# Fitting a minibinder to a Metanogen output domain

How do you cover exposed phenylalanines when they sit among arginines and carboxylates? That was the problem posed by this site on a bacterial Metanogen output domain-containing protein, where a 94-residue minibinder had to satisfy both greasy and charged surface. All structures and affinity changes here came from computational predictions of the interface, not from measurements.

Target sequence: MTDSSYFQDIVSALEKALYYERGRGGYFRATMVGTDFIDREQIKGETSEEVIESCVNVLVANKTIKKATSTKDRSGTFFTFQIEGCVHLPVEARLKEEGVPAFVCPPINMILYKIRELAGLAVEIADISVGQEKGRCIVRVVIFKQK

Starting binder: MKKIKNEEEAEKALERMAEFWVIYDVGNLSKEEKKELDELAEQVIDYLKEKGIDEKEYKEIRAQYEELKKGEGDDQRDALRQLLGLLMEYVLAR

The two are predicted to dock like this:
């Protein structure tokens, strides 16, 4: 049984179960989602920007997402990602319809995990906004340039 | 105490608040650090109110700030995350 709709239903149910058990604190339990996948890939980079580009290339090649772009603020600390065509979008959109806010973003988890690993920077997801009508998610992230 | 006058000052305040969230252990802040975090939050919220966020947006931010004051452990850290996400949306969307 490998129907993508089936697995989307299972993932939605697991995320909903975590949310009902932990409430908003479930966010910090879900940051590992996706890290095993990206660990099997060859990600390169010494800066956050280089690591982002390398991760995005892998995610596009594996058809996890169609496209991702990012912008940063004047300080260079606050990043806003726009992710298009993410395979996880239907899961998060369904949860939003059921009153469960988006709190898991595997593509961004993978990127931030690799930034921690390769650039040694402190990073966190601040916000996930699901825009199903436009087929995209907006994820706001903090990436510190130095300790 | 201090009044944020422009977007650059708001961004610096946000950056300092993000340090308390990402780098510091928010459940183990000193009295001075807790006071600084509270003052920064109030300053950014006041700035946004003057920039004309509507009453619904203002109430949402205030409610999230109250969750920060009530929380412990993961709940407190998540409350600061959510507050920062809202503040980032309204300050940095320029």
């Amino acid at each position: 049984m490998t129907d993508s709709s089936y697995f989307q239903d299972i993932v939605s149910a697991l995320e909903k179960a975590l949310y009902y058990e932990r409430g908003r604190g479930g966010y910090f339990r879900a940051t590992m989602v996706g890290t095993d996948f990206i660990d099997r890939e060859q990600i390169k980079g010494e800066t956050s920007e280089e690591v982002i580009e390398s991760c995005v290339n892998v995610l596009v090649a594996n058809k996890t997402i169609k496209k991702a772009t990012s912008t940063k603020d004047r300080s260079g600390t606050f990043f806003t990602f726009q992710i298009e065509g993410c395979v996880h979008l239907p899961v998060e959109a369904r949860l939003k319809e059921e009153g469960v806010p988006a709190f898991v973003c595997p593509p961004i988890n993978m990127i931030l995990y690799k930034i921690r690993e390769l650039a040694g920077l402190a990073v966190e997801i601040a916000d996930i906004s699901v825009g199903q009508e436009k087929g995209r998610c907006i994820v706001r992230v903090v990436i510190f340039k130095q300790k | 105490m201090k009044k944020i006058k422009n977007e650059e000052e708001a961004e610096k305040a946000l950056e300092r608040m993000a340090e308390f969230w990402v780098i510091y252990d928010v459940g183990n802040l000193s009295k001075e650090e807790k006071k600084e975090l509270d003052e920064l939050a109030e300053q950014v919220i006041d700035y946004l109110k003057e920039k004309g966020i509507d009453e619904k947006e203002y109430k949402e931010i205030r409610a999230q700030y109250e969750e920060l004051k009530k929380g412990e452990g993961d709940d407190q850290r998540d409350a600061l995350r959510q507050l920062l996400g809202l503040l980032m949306e309204y300050v940095l969307a320029r």

The binder's helix 1 lay across the target's strands, meeting target Phe78, Val142 and Phe144, while helix 4 reached target Arg24, Phe28 and Arg140. Mutations always refer to the binder, and each round was compared with the parent sequence, the best design up to that point.

## Helix 1, from the strands to the Arg74 loop

In round 1, Trp21Phe raised predicted affinity and was carried forward. The tryptophan had rested on target Glu124, Ile125, Ala126 and Val142. Phenylalanine kept Glu124 and gave up the others for Phe28. The smaller ring may have fitted more comfortably, with an aromatic partner worth more than a broad footprint.

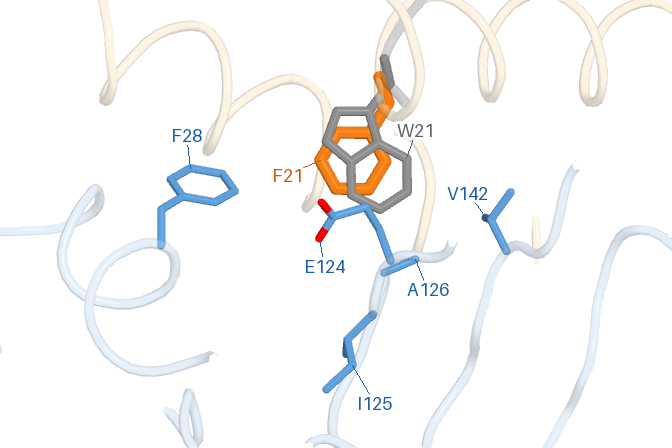
Trp21Phe with target Phe28, Glu124, Ile125, Ala126 and Val142, showing the old side chain in gray, the new one in orange and the target in blue. Only one of the repeated predictions is pictured each time, with dashes for its possible hydrogen bonds; only those that persist from model to model count as bonds in the text.

Round 2 tried Glu8Pro, which was predicted to be tolerated, with no real gain, so the parent sequence stayed. Glu8 had only grazed target Arg74, and proline made no lasting contact. Binder Glu7 also lost its salt bridge to that arginine, apparently at little cost.

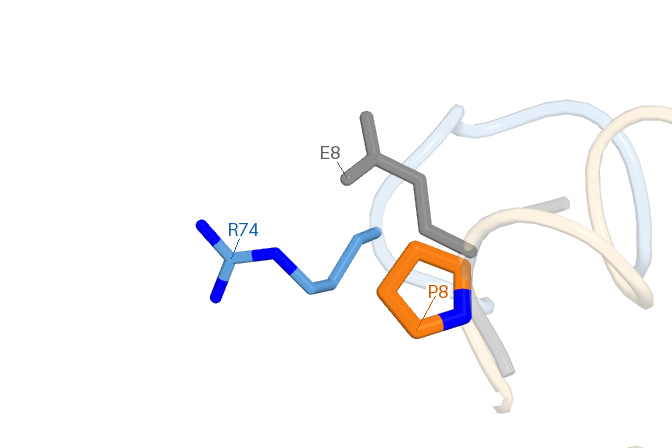
Glu8Pro beside target Arg74.

Glu19Asp, in round 3, was predicted to be severely damaging and was dropped. Glu19 had leaned on target Phe144, but with aspartate the complex could not be modelled reliably. One possibility is that glutamate's extra methylene covered the ring while holding the charge clear of it.

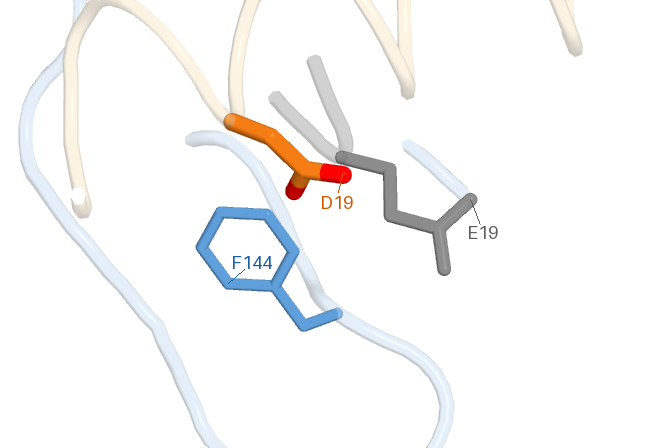
Glu19Asp beside target Phe144.

With Glu7Lys in round 4, predicted affinity was essentially unchanged, and the mutation was not kept. The salt bridge to target Arg74 disappeared, as did binder Glu11's packing against that residue. Together with round 2, this suggested a dispensable ion pair, perhaps because water competed well for it.

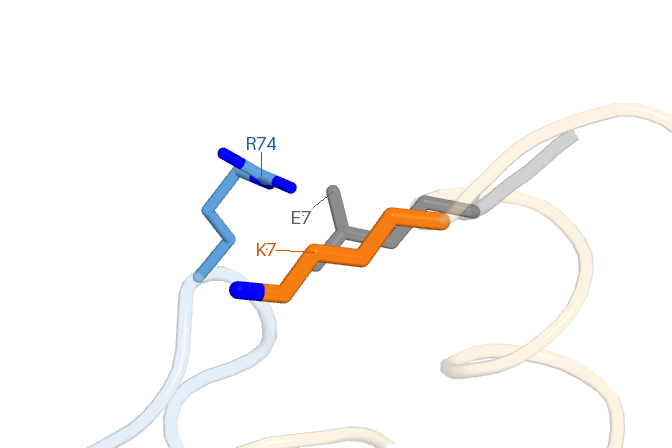
Glu7Lys beside target Arg74.

## Helices 3 and 4 and the target's arginines

Round 5's Gln64Glu scored above the parent sequence and replaced it. On helix 3, glutamine had scarcely reached target Arg24, whereas the similarly sized glutamate formed a salt bridge, the likely source of the gain. Nearby, binder Asp78 shifted its packing from target Phe28 to Gly25, and binder Arg77 lost its bridge to target Glu124.

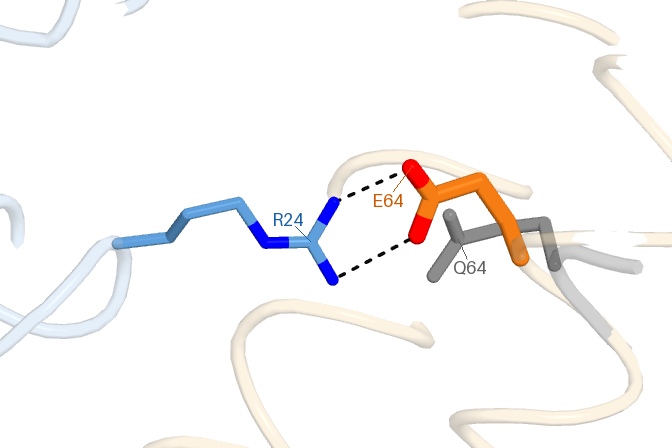
Gln64Glu beside target Arg24.

Round 6 combined Lys2Ile + Glu89Lys, which was expected to enhance affinity, and both were retained. Loop position 2 had no stable target contact either way. Position 89, on helix 4, still packed against target Arg140 but no longer held a negative charge near target Asp127. Binder Glu15 also lost an unfavorable approach to target Asp73 and a hydrogen bond to Ser75. Less repulsion was a plausible explanation, though neither mutation was tested alone.

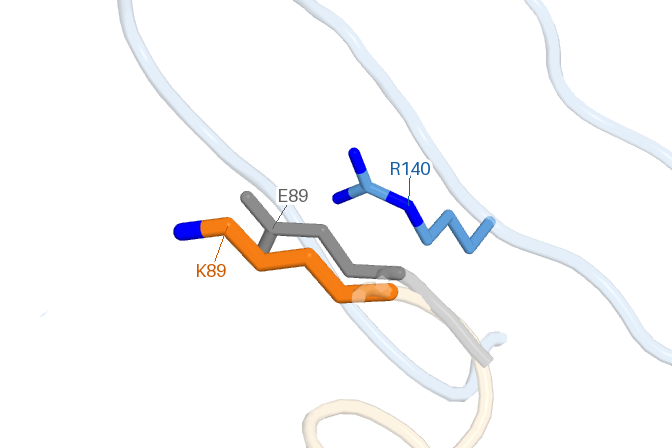
Glu89Lys beside target Arg140.

Tyr65Leu scored level with the parent sequence in round 7 and was set aside. Neither side chain at this helix 3 position engaged the target. Binder Asp74 gained a salt bridge to target Arg22 while binder Glu7 and Glu11 lost contacts with target Arg74, with no evident net effect.

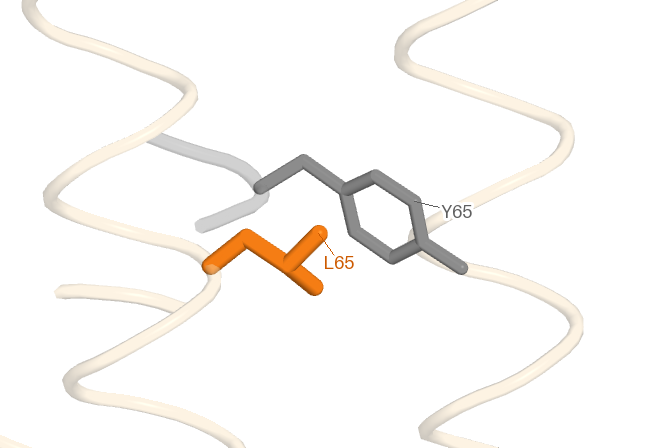
Tyr65Leu, with no target residue near enough to draw.

## The strand face and its margins

Predicted affinity fell sharply in round 8 with Val22Phe + Leu92Trp, and the pair was discarded. Position 22 still met target Ala122, Val123, Glu124, Val142 and Phe144, and position 92 still met target Asp73 and Phe78. The extra bulk found no new partners, while binder Ala18 lost target Val142 and binder Arg81 lost target Ala126. Crowding seemed likely, but could not be pinned on either ring.

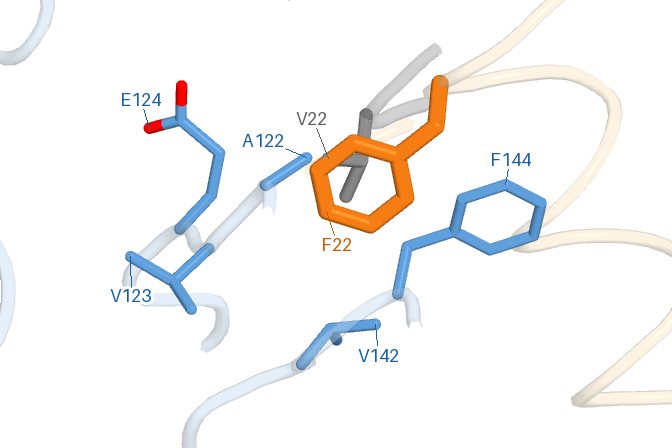
Val22Phe among target Ala122, Val123, Glu124, Val142 and Phe144.

Ala93Glu, in round 9, was predicted to be advantageous and joined the parent sequence. In the loop after helix 4, alanine had made no steady contact, but glutamate reached target Arg140 and formed a salt bridge. It probably helped by adding an interaction without disturbing the existing packing.

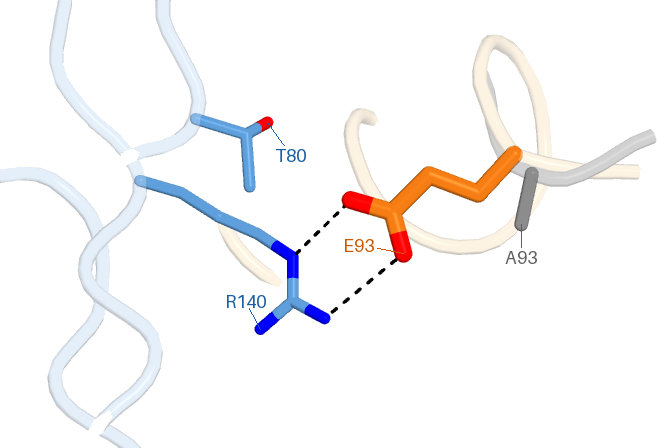
Ala93Glu near target Thr80 and Arg140.

Round 10's Gln82Val scored below the parent sequence and was not adopted. Valine packed against target Arg24, which this helix 4 glutamine had only brushed, and binder Arg77 regained its bridge to target Glu124. However, binder Val22 lost target Phe144, and binder Glu11 no longer packed on target Arg74. The local gain may have come at the expense of the wider fit.

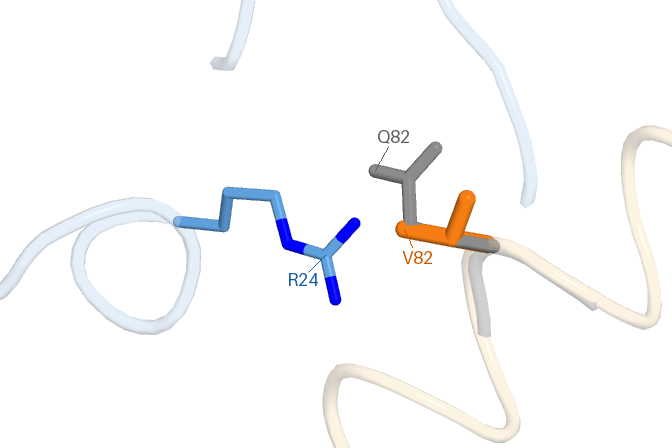
Gln82Val beside target Arg24.

In round 11, Ile23Asp was expected to reduce affinity greatly and was rejected. Isoleucine had covered target Phe144, whereas aspartate made no lasting contact, and neighboring binder Val22 lost target Val123. As in round 3, a short, charged side chain seemed a poor partner for this ring.

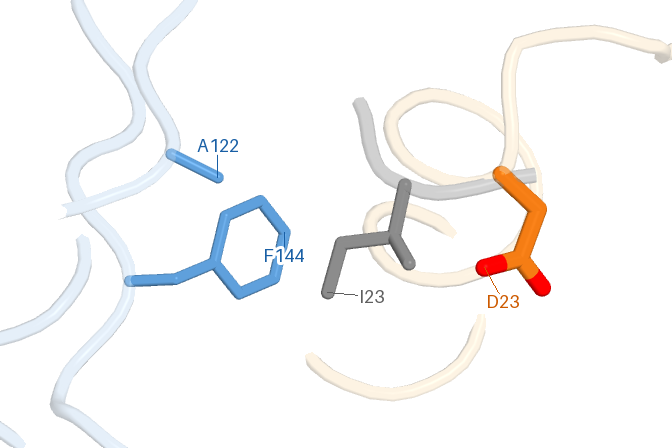
Ile23Asp near target Ala122 and Phe144.

## Packing along helices 1 and 4

For Val22Ile + Asp78Glu in round 12, predicted affinity was lower, so neither was kept. Isoleucine touched the same target residues as valine. Glutamate still lay against target Arg24 and Gly25 but lost aspartate's salt bridge to Arg24, and binder Asp74 came away from target Gly25 and Phe28. Binder Arg77 and Arg81 gained contacts, evidently not enough to compensate. Either lengthened side chain could have been responsible.

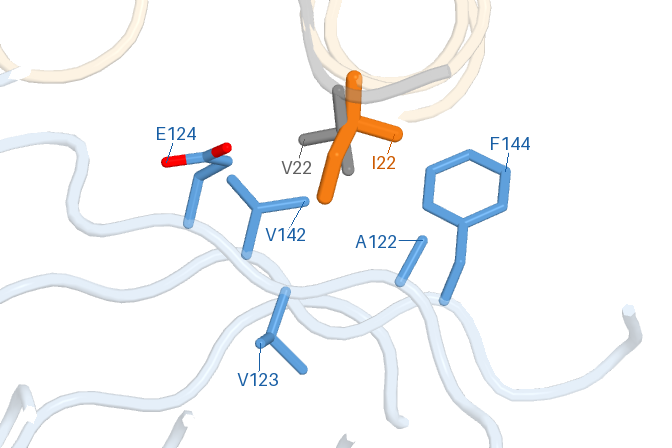
Val22Ile among target Ala122, Val123, Glu124, Val142 and Phe144.

Round 13 paired Ala18Gly + Ala79Gln, which was predicted to be damaging and left the parent sequence in place. Ala18 had packed on target Phe78 and Val142, which glycine merely skimmed, and Gln79 lost alanine's faint touch on target Arg24. Binder Phe21 picked up strand contacts, but binder Glu15 and Val22 each shed some packing. Losing a methyl group and loosening helix 1 could explain the result, although the glycine was never isolated.

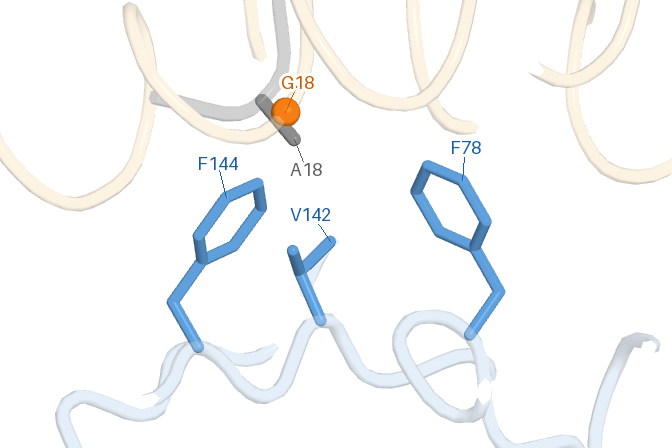
Ala18Gly near target Phe78, Val142 and Phe144.

Gln82Asp lowered predicted affinity in round 14 and was dropped. Aspartate did form a salt bridge with target Arg24, but binder Asp74 lost target Gly25 and Phe28, and binder Val22 lost target Val123. Valine and aspartate had thus both engaged Arg24 more closely while packing suffered elsewhere. Both also favor helices less than glutamine does, which may have contributed.

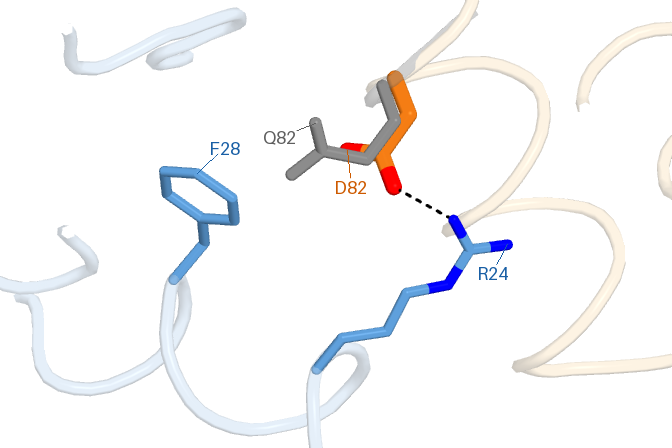
Gln82Asp near target Arg24 and Phe28.

Round 15 tested Val22Ile alone, and it scored below the parent sequence, which was retained. Its own contacts were unchanged. Binder Asp74 lost target Gly25, while binder Arg77 and Arg81 gained target Glu124 and Phe28, respectively. The contacts did not clearly explain the drop, but every design with a larger residue at 22 had fared worse, suggesting a tight space. Round 12's decline therefore need not have involved Asp78Glu.

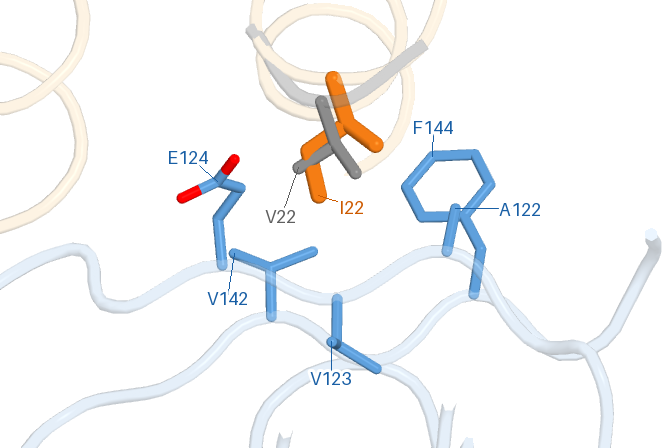
Val22Ile on its own, among target Ala122, Val123, Glu124, Val142 and Phe144.

## The whole interface

The best design came from round 9 and carried Lys2Ile + Trp21Phe + Gln64Glu + Glu89Lys + Ala93Glu. Its predicted affinity was far higher than the starting binder's, and its interface was modelled with confidence.

Final binder: MIKIKNEEEAEKALERMAEFFVIYDVGNLSKEEKKELDELAEQVIDYLKEKGIDEKEYKEIRAEYEELKKGEGDDQRDALRQLLGLLMKYVLER

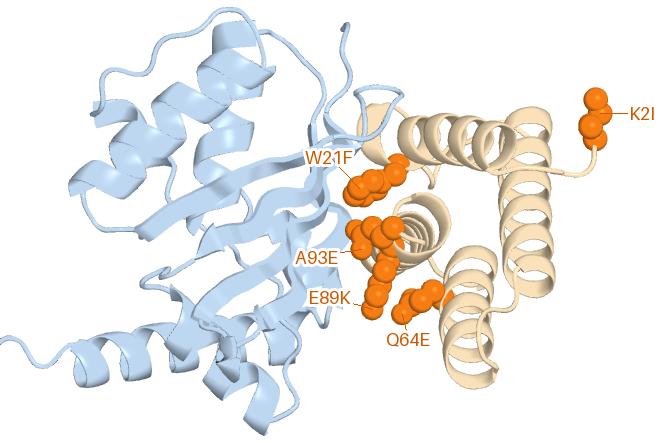
The final complex, with the target in pale blue, the binder in pale orange and side chains that differ from the start as orange spheres.

The predictions favored a closely fitted, largely nonpolar center on helix 1: phenylalanine at 21 against target Phe28, valine at 22 on the strands, and Ile23 and the long Glu19 side chain over target Phe144. Less directly, they supported keeping Ala18 and Leu92 against target Phe78.

Around that center, they favored glutamates at binder 64 and 93 to pair with target Arg24 and Arg140, glutamine at 82, and possibly lysine at 89 near target Asp127. Binder positions 7, 8 and 65 looked permissive. They argued against aspartate beside target Phe144, extra bulk at binder 22, and new contacts to target Arg24 that came at the cost of packing elsewhere.